The target is a bacterial protein annotated as the cytotoxic translational repressor of a toxin-antitoxin stability system. Its binding site combines a helical face, which presents aromatic, aliphatic and polar side chains, with a neighboring loop and strands.

The target sequence is: MADNTLRLDLNSPVFQRDLFVLEKAEQTALLSTLKRLSTMSWPQVYADRGLKWEAIHSRQGPNGQRLYSFRASKVFRVLGYRDGPWLRILSLHADHDSAYH

The starting design is a 76-residue minibinder that contacts the site through two helices: MSKEELKKEIILFLSSSEFVFEEIRDQAREAKENGGSEKEFEDILELIEFWAKFMKNKAEDYIEEAKKAEKEKKKQ

All structures and changes in binding described here are computational predictions, and none has been checked by experiment. Each variant is built from and compared with the parent sequence, meaning the best design up to that point. Substitutions are always in the binder.

The first variant combines Gln27Ile and Trp51Ser. Binder Gln27 rests on target Phe20 and hydrogen-bonds to the target's own Gln27, while Trp51 lies against target Leu10 and Gln16. Predicted affinity decreases sharply, and no reliable binding arrangement emerges. Losing a hydrogen bond and losing a large ring could each be responsible.

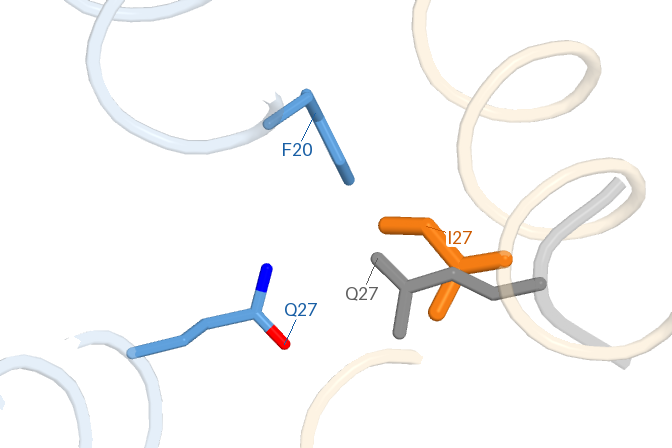
Gln27Ile is overlaid on the parent's pose near target Phe20 and Gln27, with the old side chain gray, the new one orange and target residues blue. Each close-up shows one of several predicted models, with close polar atoms joined by dashes; a bond that most other predictions lack is treated as absent in the text.

Ser16Asn alters a first-helix residue that hydrogen-bonds to target Asn11 and Gln16. Predicted affinity is essentially unchanged. The asparagine bonds to Asn11 and lies against it but gives up Gln16, which suggests an even trade. The substitution is not kept.

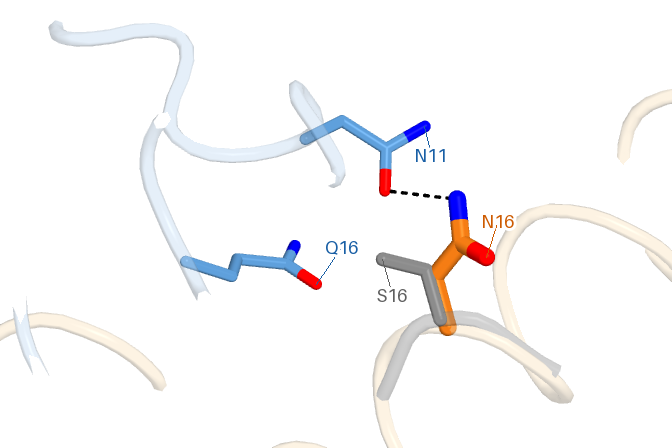
Ser16Asn is shown with target Asn11 and Gln16.

Leu47Phe and Asp61Trp enlarge two second-helix residues, the first touching target Phe20 and Leu31 and the second target Trp86. The pair is expected to reduce affinity. Phe47 additionally reaches target Leu19 and Trp61 stays on Trp86, but binder Lys39 and Asp43 each lose a contact. The extra bulk may disturb the fit, though neither ring can be singled out.

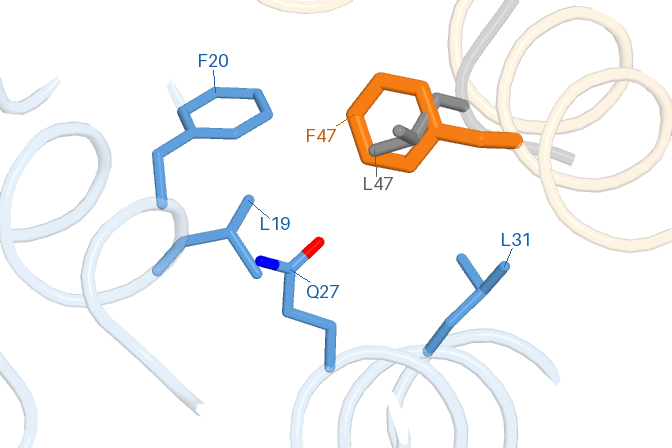
Leu47Phe is shown among target Leu19, Phe20, Gln27 and Leu31.

Asp61Asn changes the residue beside target Trp86 on its own, replacing a carboxylate with an amide. Predicted affinity decreases greatly, and the binder cannot be placed with confidence. The negative charge may matter near target Arg7, but the aspartate has no modelled salt bridge, so its contacts do not explain so large an effect.

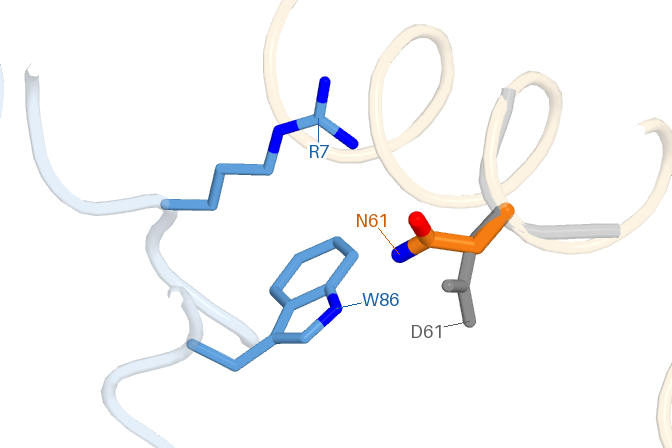
Asp61Asn is overlaid on the parent's pose beside target Arg7 and Trp86.

The next variant pairs Phe50Tyr with Asp61Thr. Phe50 sits against target Leu31, Leu34 and Lys35, and Asp61 against Trp86. A large decrease in affinity is predicted, again without a dependable pose. A hydroxyl may be unwelcome among leucines, but losing Asp61 could be enough by itself.

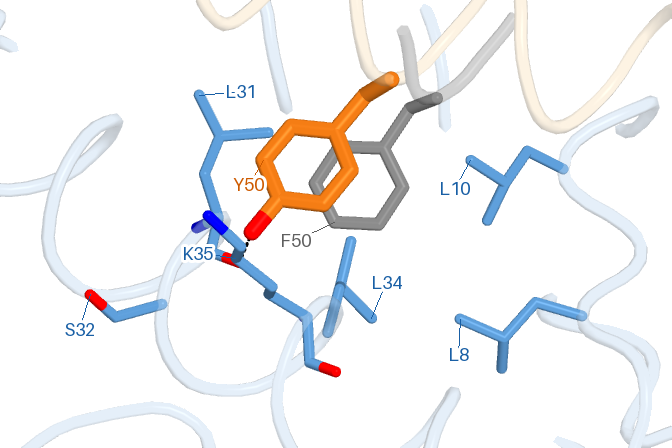
Phe50Tyr is shown with target Leu8, Leu10, Leu31, Ser32, Leu34 and Lys35.

Ile24Ser and Asp43Asn affect both helices. Binder Ile24 touches target Phe20, while Asp43 hydrogen-bonds to target Thr28 and touches Leu31. Together they are expected to reduce affinity severely. The binder adopts a different pose, in which Ser24 has no consistent partner and Asn43 makes a backbone hydrogen bond with target Asn11. Lost nonpolar cover for Phe20 is one plausible cause, although the substitutions are not separated.

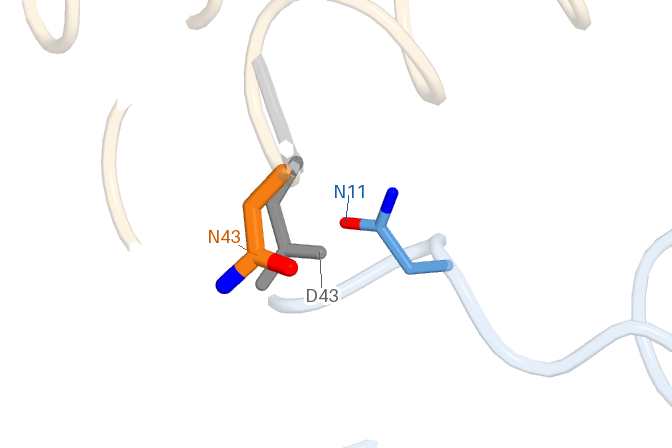
Asp43Asn is shown near target Asn11, with the earlier binder superimposed on the variant's pose.

Asn57Asp places a negative charge on a residue lying against target Arg7 and Trp86. It leaves predicted affinity about where it was and is not adopted. Both contacts persist, and a backbone hydrogen bond with Arg7 appears. Binder Glu60 already pairs with that arginine, so a second acid may have little to add.

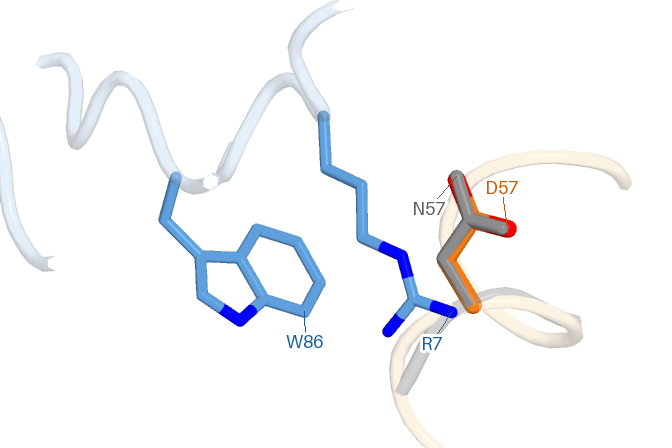
Asn57Asp is shown with target Arg7 and Trp86.

Phe13His changes a binder residue that only grazes target Asn11. Predicted affinity decreases. The histidine hydrogen-bonds to Asn11, but farther away, binder Lys39 loses its contact with target Thr28 and Asp43 its hydrogen bond there. Phe13 may help position the binder's helices, a role that its target contacts would not reveal.

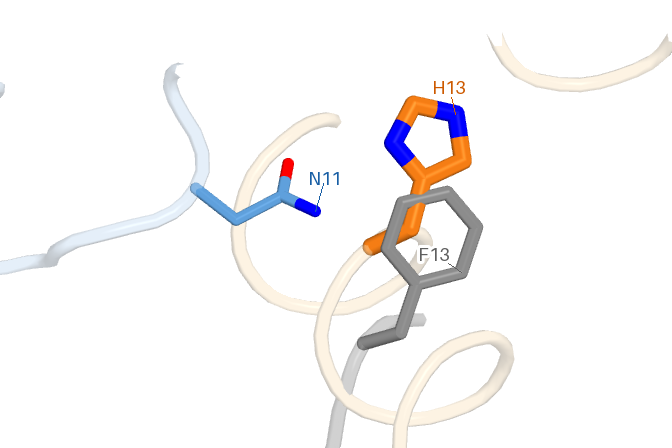
Phe13His is shown beside target Asn11.

Lys39Arg and Asp43Leu replace two residues touching target Thr28, with Asp43 also supplying the hydrogen bond and reaching Leu31. This variant is expected to enhance affinity and becomes the parent sequence. Arg39 makes no lasting target contact, while Leu43 settles against target Lys24 and Gln27, and binder Ser16 gains a bond to the backbone of target Asn11. An uncharged side chain may fit better along the carbon chains of Lys24 and Gln27, but the gain belongs to the pair.

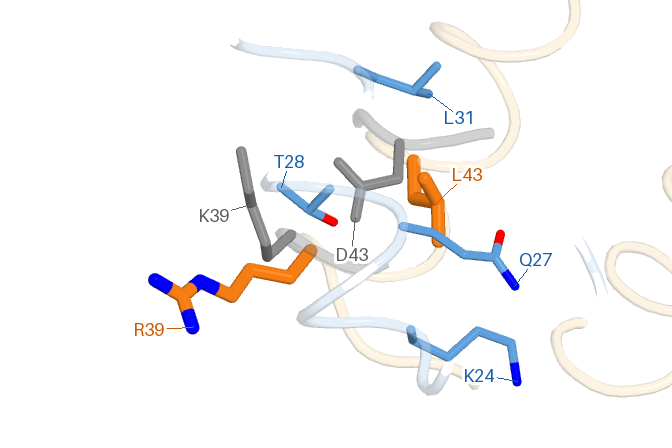
Asp43Leu and Lys39Arg are shown with target Lys24, Gln27, Thr28 and Leu31.

Phe54Gly removes a ring that spans target Asp9, Leu10, Asn11 and Trp86. The substitution is expected to reduce affinity. Glycine maintains none of these contacts, and binder Asn57 loses touch with target Arg7. The ring probably fills the space between loop and strands, and glycine may also loosen the helix.

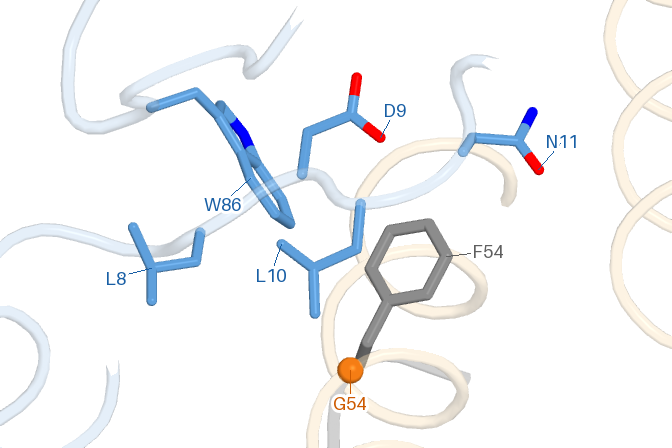
Phe54Gly is shown with target Leu8, Asp9, Leu10, Asn11 and Trp86.

Asn57Gln lengthens the amide side chain that lies by target Arg7 and Trp86 in the modelled complexes. No appreciable change in affinity is predicted, so Asn57 stays. Glutamine touches only Arg7. Taken with the aspartate variant, this suggests a position that tolerates several polar residues.

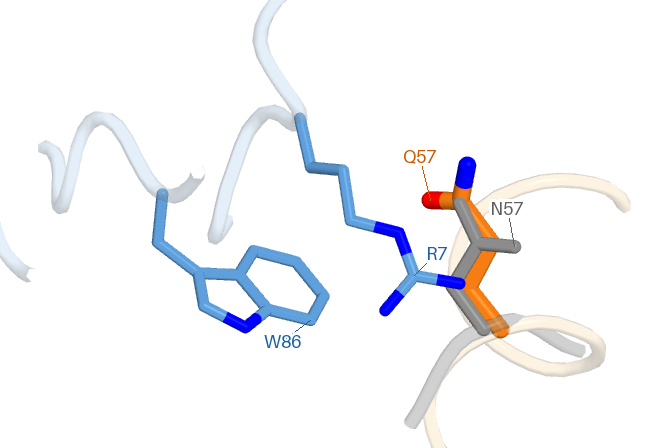
Asn57Gln is shown with target Arg7 and Trp86.

Lys58Arg preserves the charge of a residue that rests on target Trp86, close to the likewise positive Arg88. Predicted affinity decreases. Arginine has the same neighbors, but binder Phe54 loses target Trp86 and Trp51 loses target Leu19. The broader guanidinium group may shift the helix enough to weaken this packing.

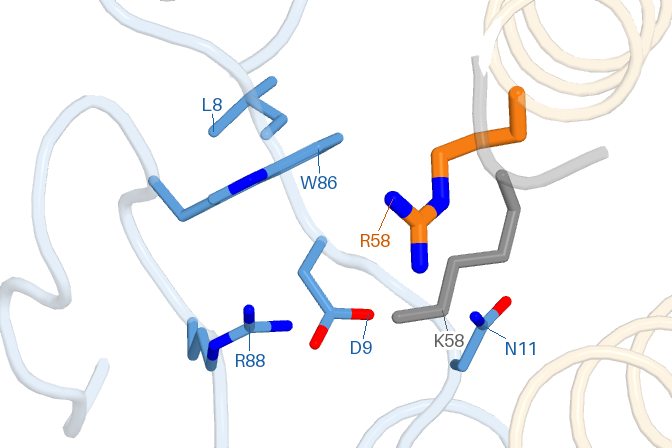
Lys58Arg is shown with target Leu8, Asp9, Asn11, Trp86 and Arg88.

Trp51Phe shrinks a ring that, in the current parent, touches target Leu10, Phe15 and Leu19. Predicted affinity holds steady, and tryptophan is retained. Phenylalanine keeps both leucines and exchanges Phe15 for Phe20, so either aromatic residue appears able to fill this hydrophobic patch.

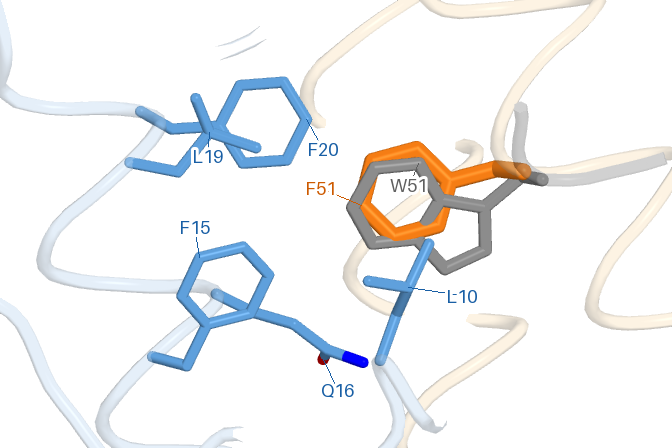
Trp51Phe is shown among target Leu10, Phe15, Gln16, Leu19 and Phe20.

Phe50Ile puts a branched aliphatic residue in place of a ring that now contacts target Leu8, Leu10, Leu31, Leu34 and Lys35. Predicted affinity increases, and the substitution joins the parent sequence. Isoleucine touches only Leu10, Leu31 and Leu34. Its compact shape may nest better among these leucines, in which case fit matters more than reach.

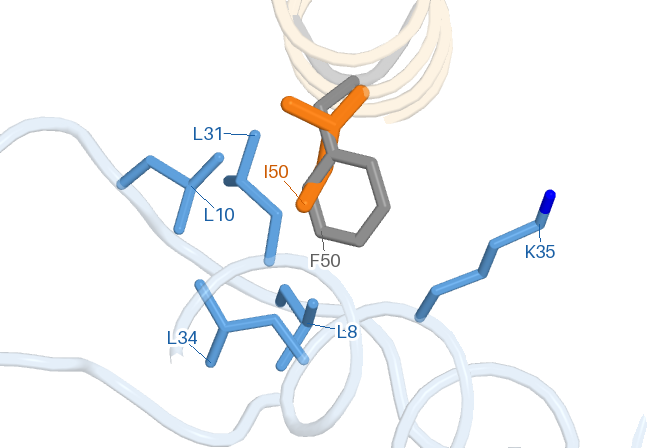
Phe50Ile is shown with target Leu8, Leu10, Leu31, Leu34 and Lys35.

Ser16Asn is now made in a parent whose serine only brushes target Asn11, Pro13 and Gln16. Here it is expected to enhance affinity, and it is carried forward. The amide hydrogen-bonds to both the side chain and the backbone of Asn11, while binder Lys58 gains a salt bridge to target Asp9 and regains contact with Trp86. The earlier neutral result probably differs because serine then had hydrogen bonds of its own to give up.

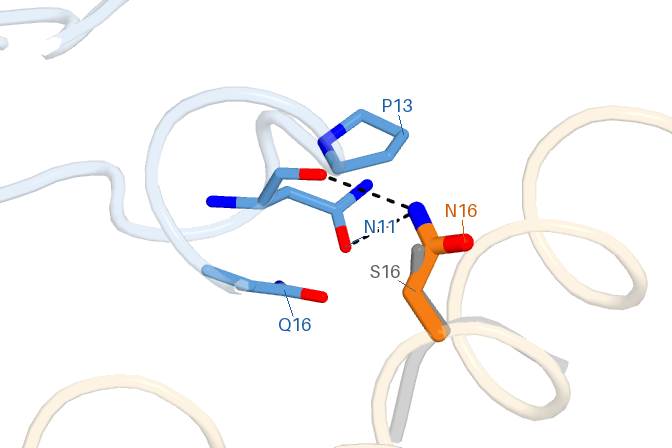
Ser16Asn is shown with target Asn11, Pro13 and Gln16.

Leu43His introduces a polar ring where leucine lies against target Lys24 and Gln27. Predicted affinity is much the same, and leucine remains. Histidine hydrogen-bonds to target Gln27 and Thr28, but binder Ile50 loses target Leu10 and Leu34. The new bonds may simply offset the lost packing.

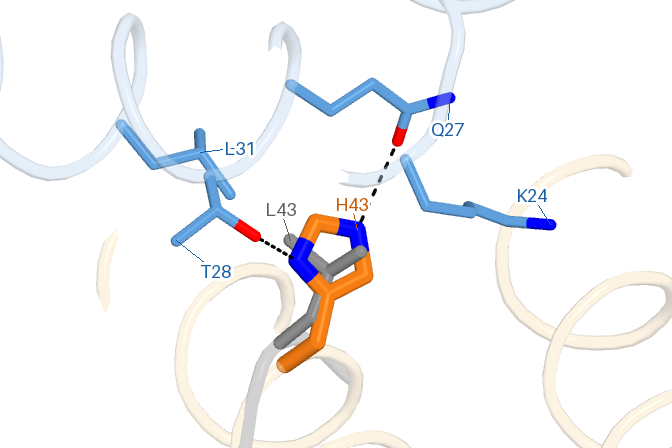
Leu43His is shown with target Lys24, Gln27, Thr28 and Leu31.

Phe13Met substitutes a flexible chain for the binder ring that skims target Asn11. It is expected to reduce affinity. Methionine makes fuller contact with Asn11, and binder Ile50 reaches target Leu8, so the contacts offer no explanation. As with histidine, the cost may lie within the binder itself.

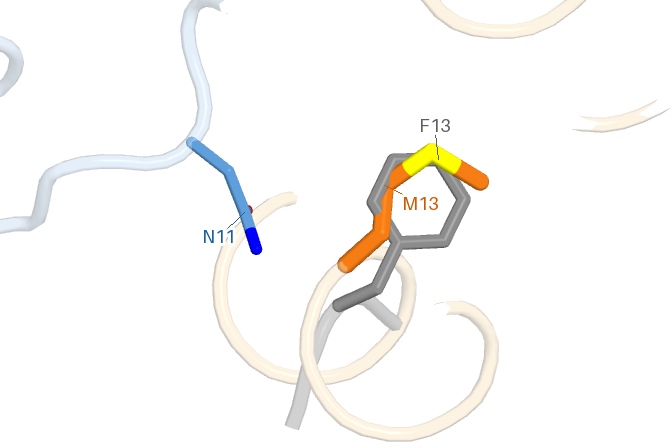
Phe13Met is shown beside target Asn11.

The best design carries Ser16Asn, Lys39Arg, Asp43Leu and Phe50Ile. Its predicted affinity is far higher than that of the starting design, and its interface is modelled with confidence.

Its sequence is: MSKEELKKEIILFLSNSEFVFEEIRDQAREAKENGGSEREFELILELIEIWAKFMKNKAEDYIEEAKKAEKEKKKQ

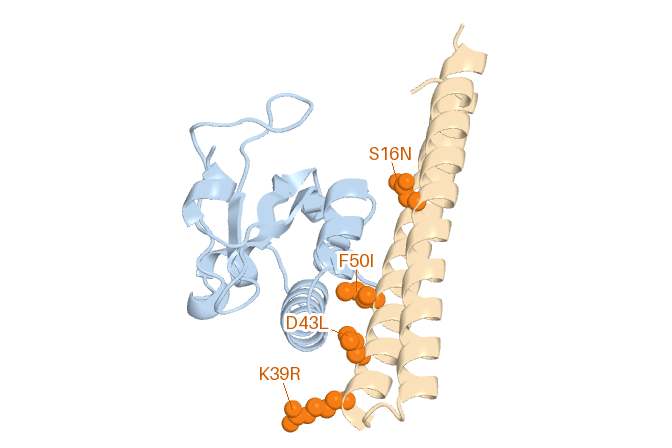
The final complex has the target in pale blue, the binder in pale orange and the side chains that differ from the start as orange spheres.

For this target, the predictions favor a well-fitted hydrophobic center. Binder position 50 does best with isoleucine among target Leu10, Leu31 and Leu34, position 51 accepts tryptophan or phenylalanine, and Phe54 covers the loop and target Trp86. Binder Val20, Ile24 and Leu47 surround target Phe20, although their individual contributions are not established.

Around this center, the predictions favor asparagine at binder position 16 to bond with target Asn11, at least once the other retained substitutions are present. Leucine or histidine suits position 43, lysine at 58 pairs with target Asp9, and position 57 tolerates asparagine, aspartate or glutamine. Phe13 and Asp61 are worth preserving despite their sparse contacts. The changes to avoid are removing the ring at 54, putting arginine at 58 and, on the evidence of paired substitutions only, shrinking 24 or 51 to serine. An added contact or hydrogen bond is not in itself a sign of higher predicted affinity.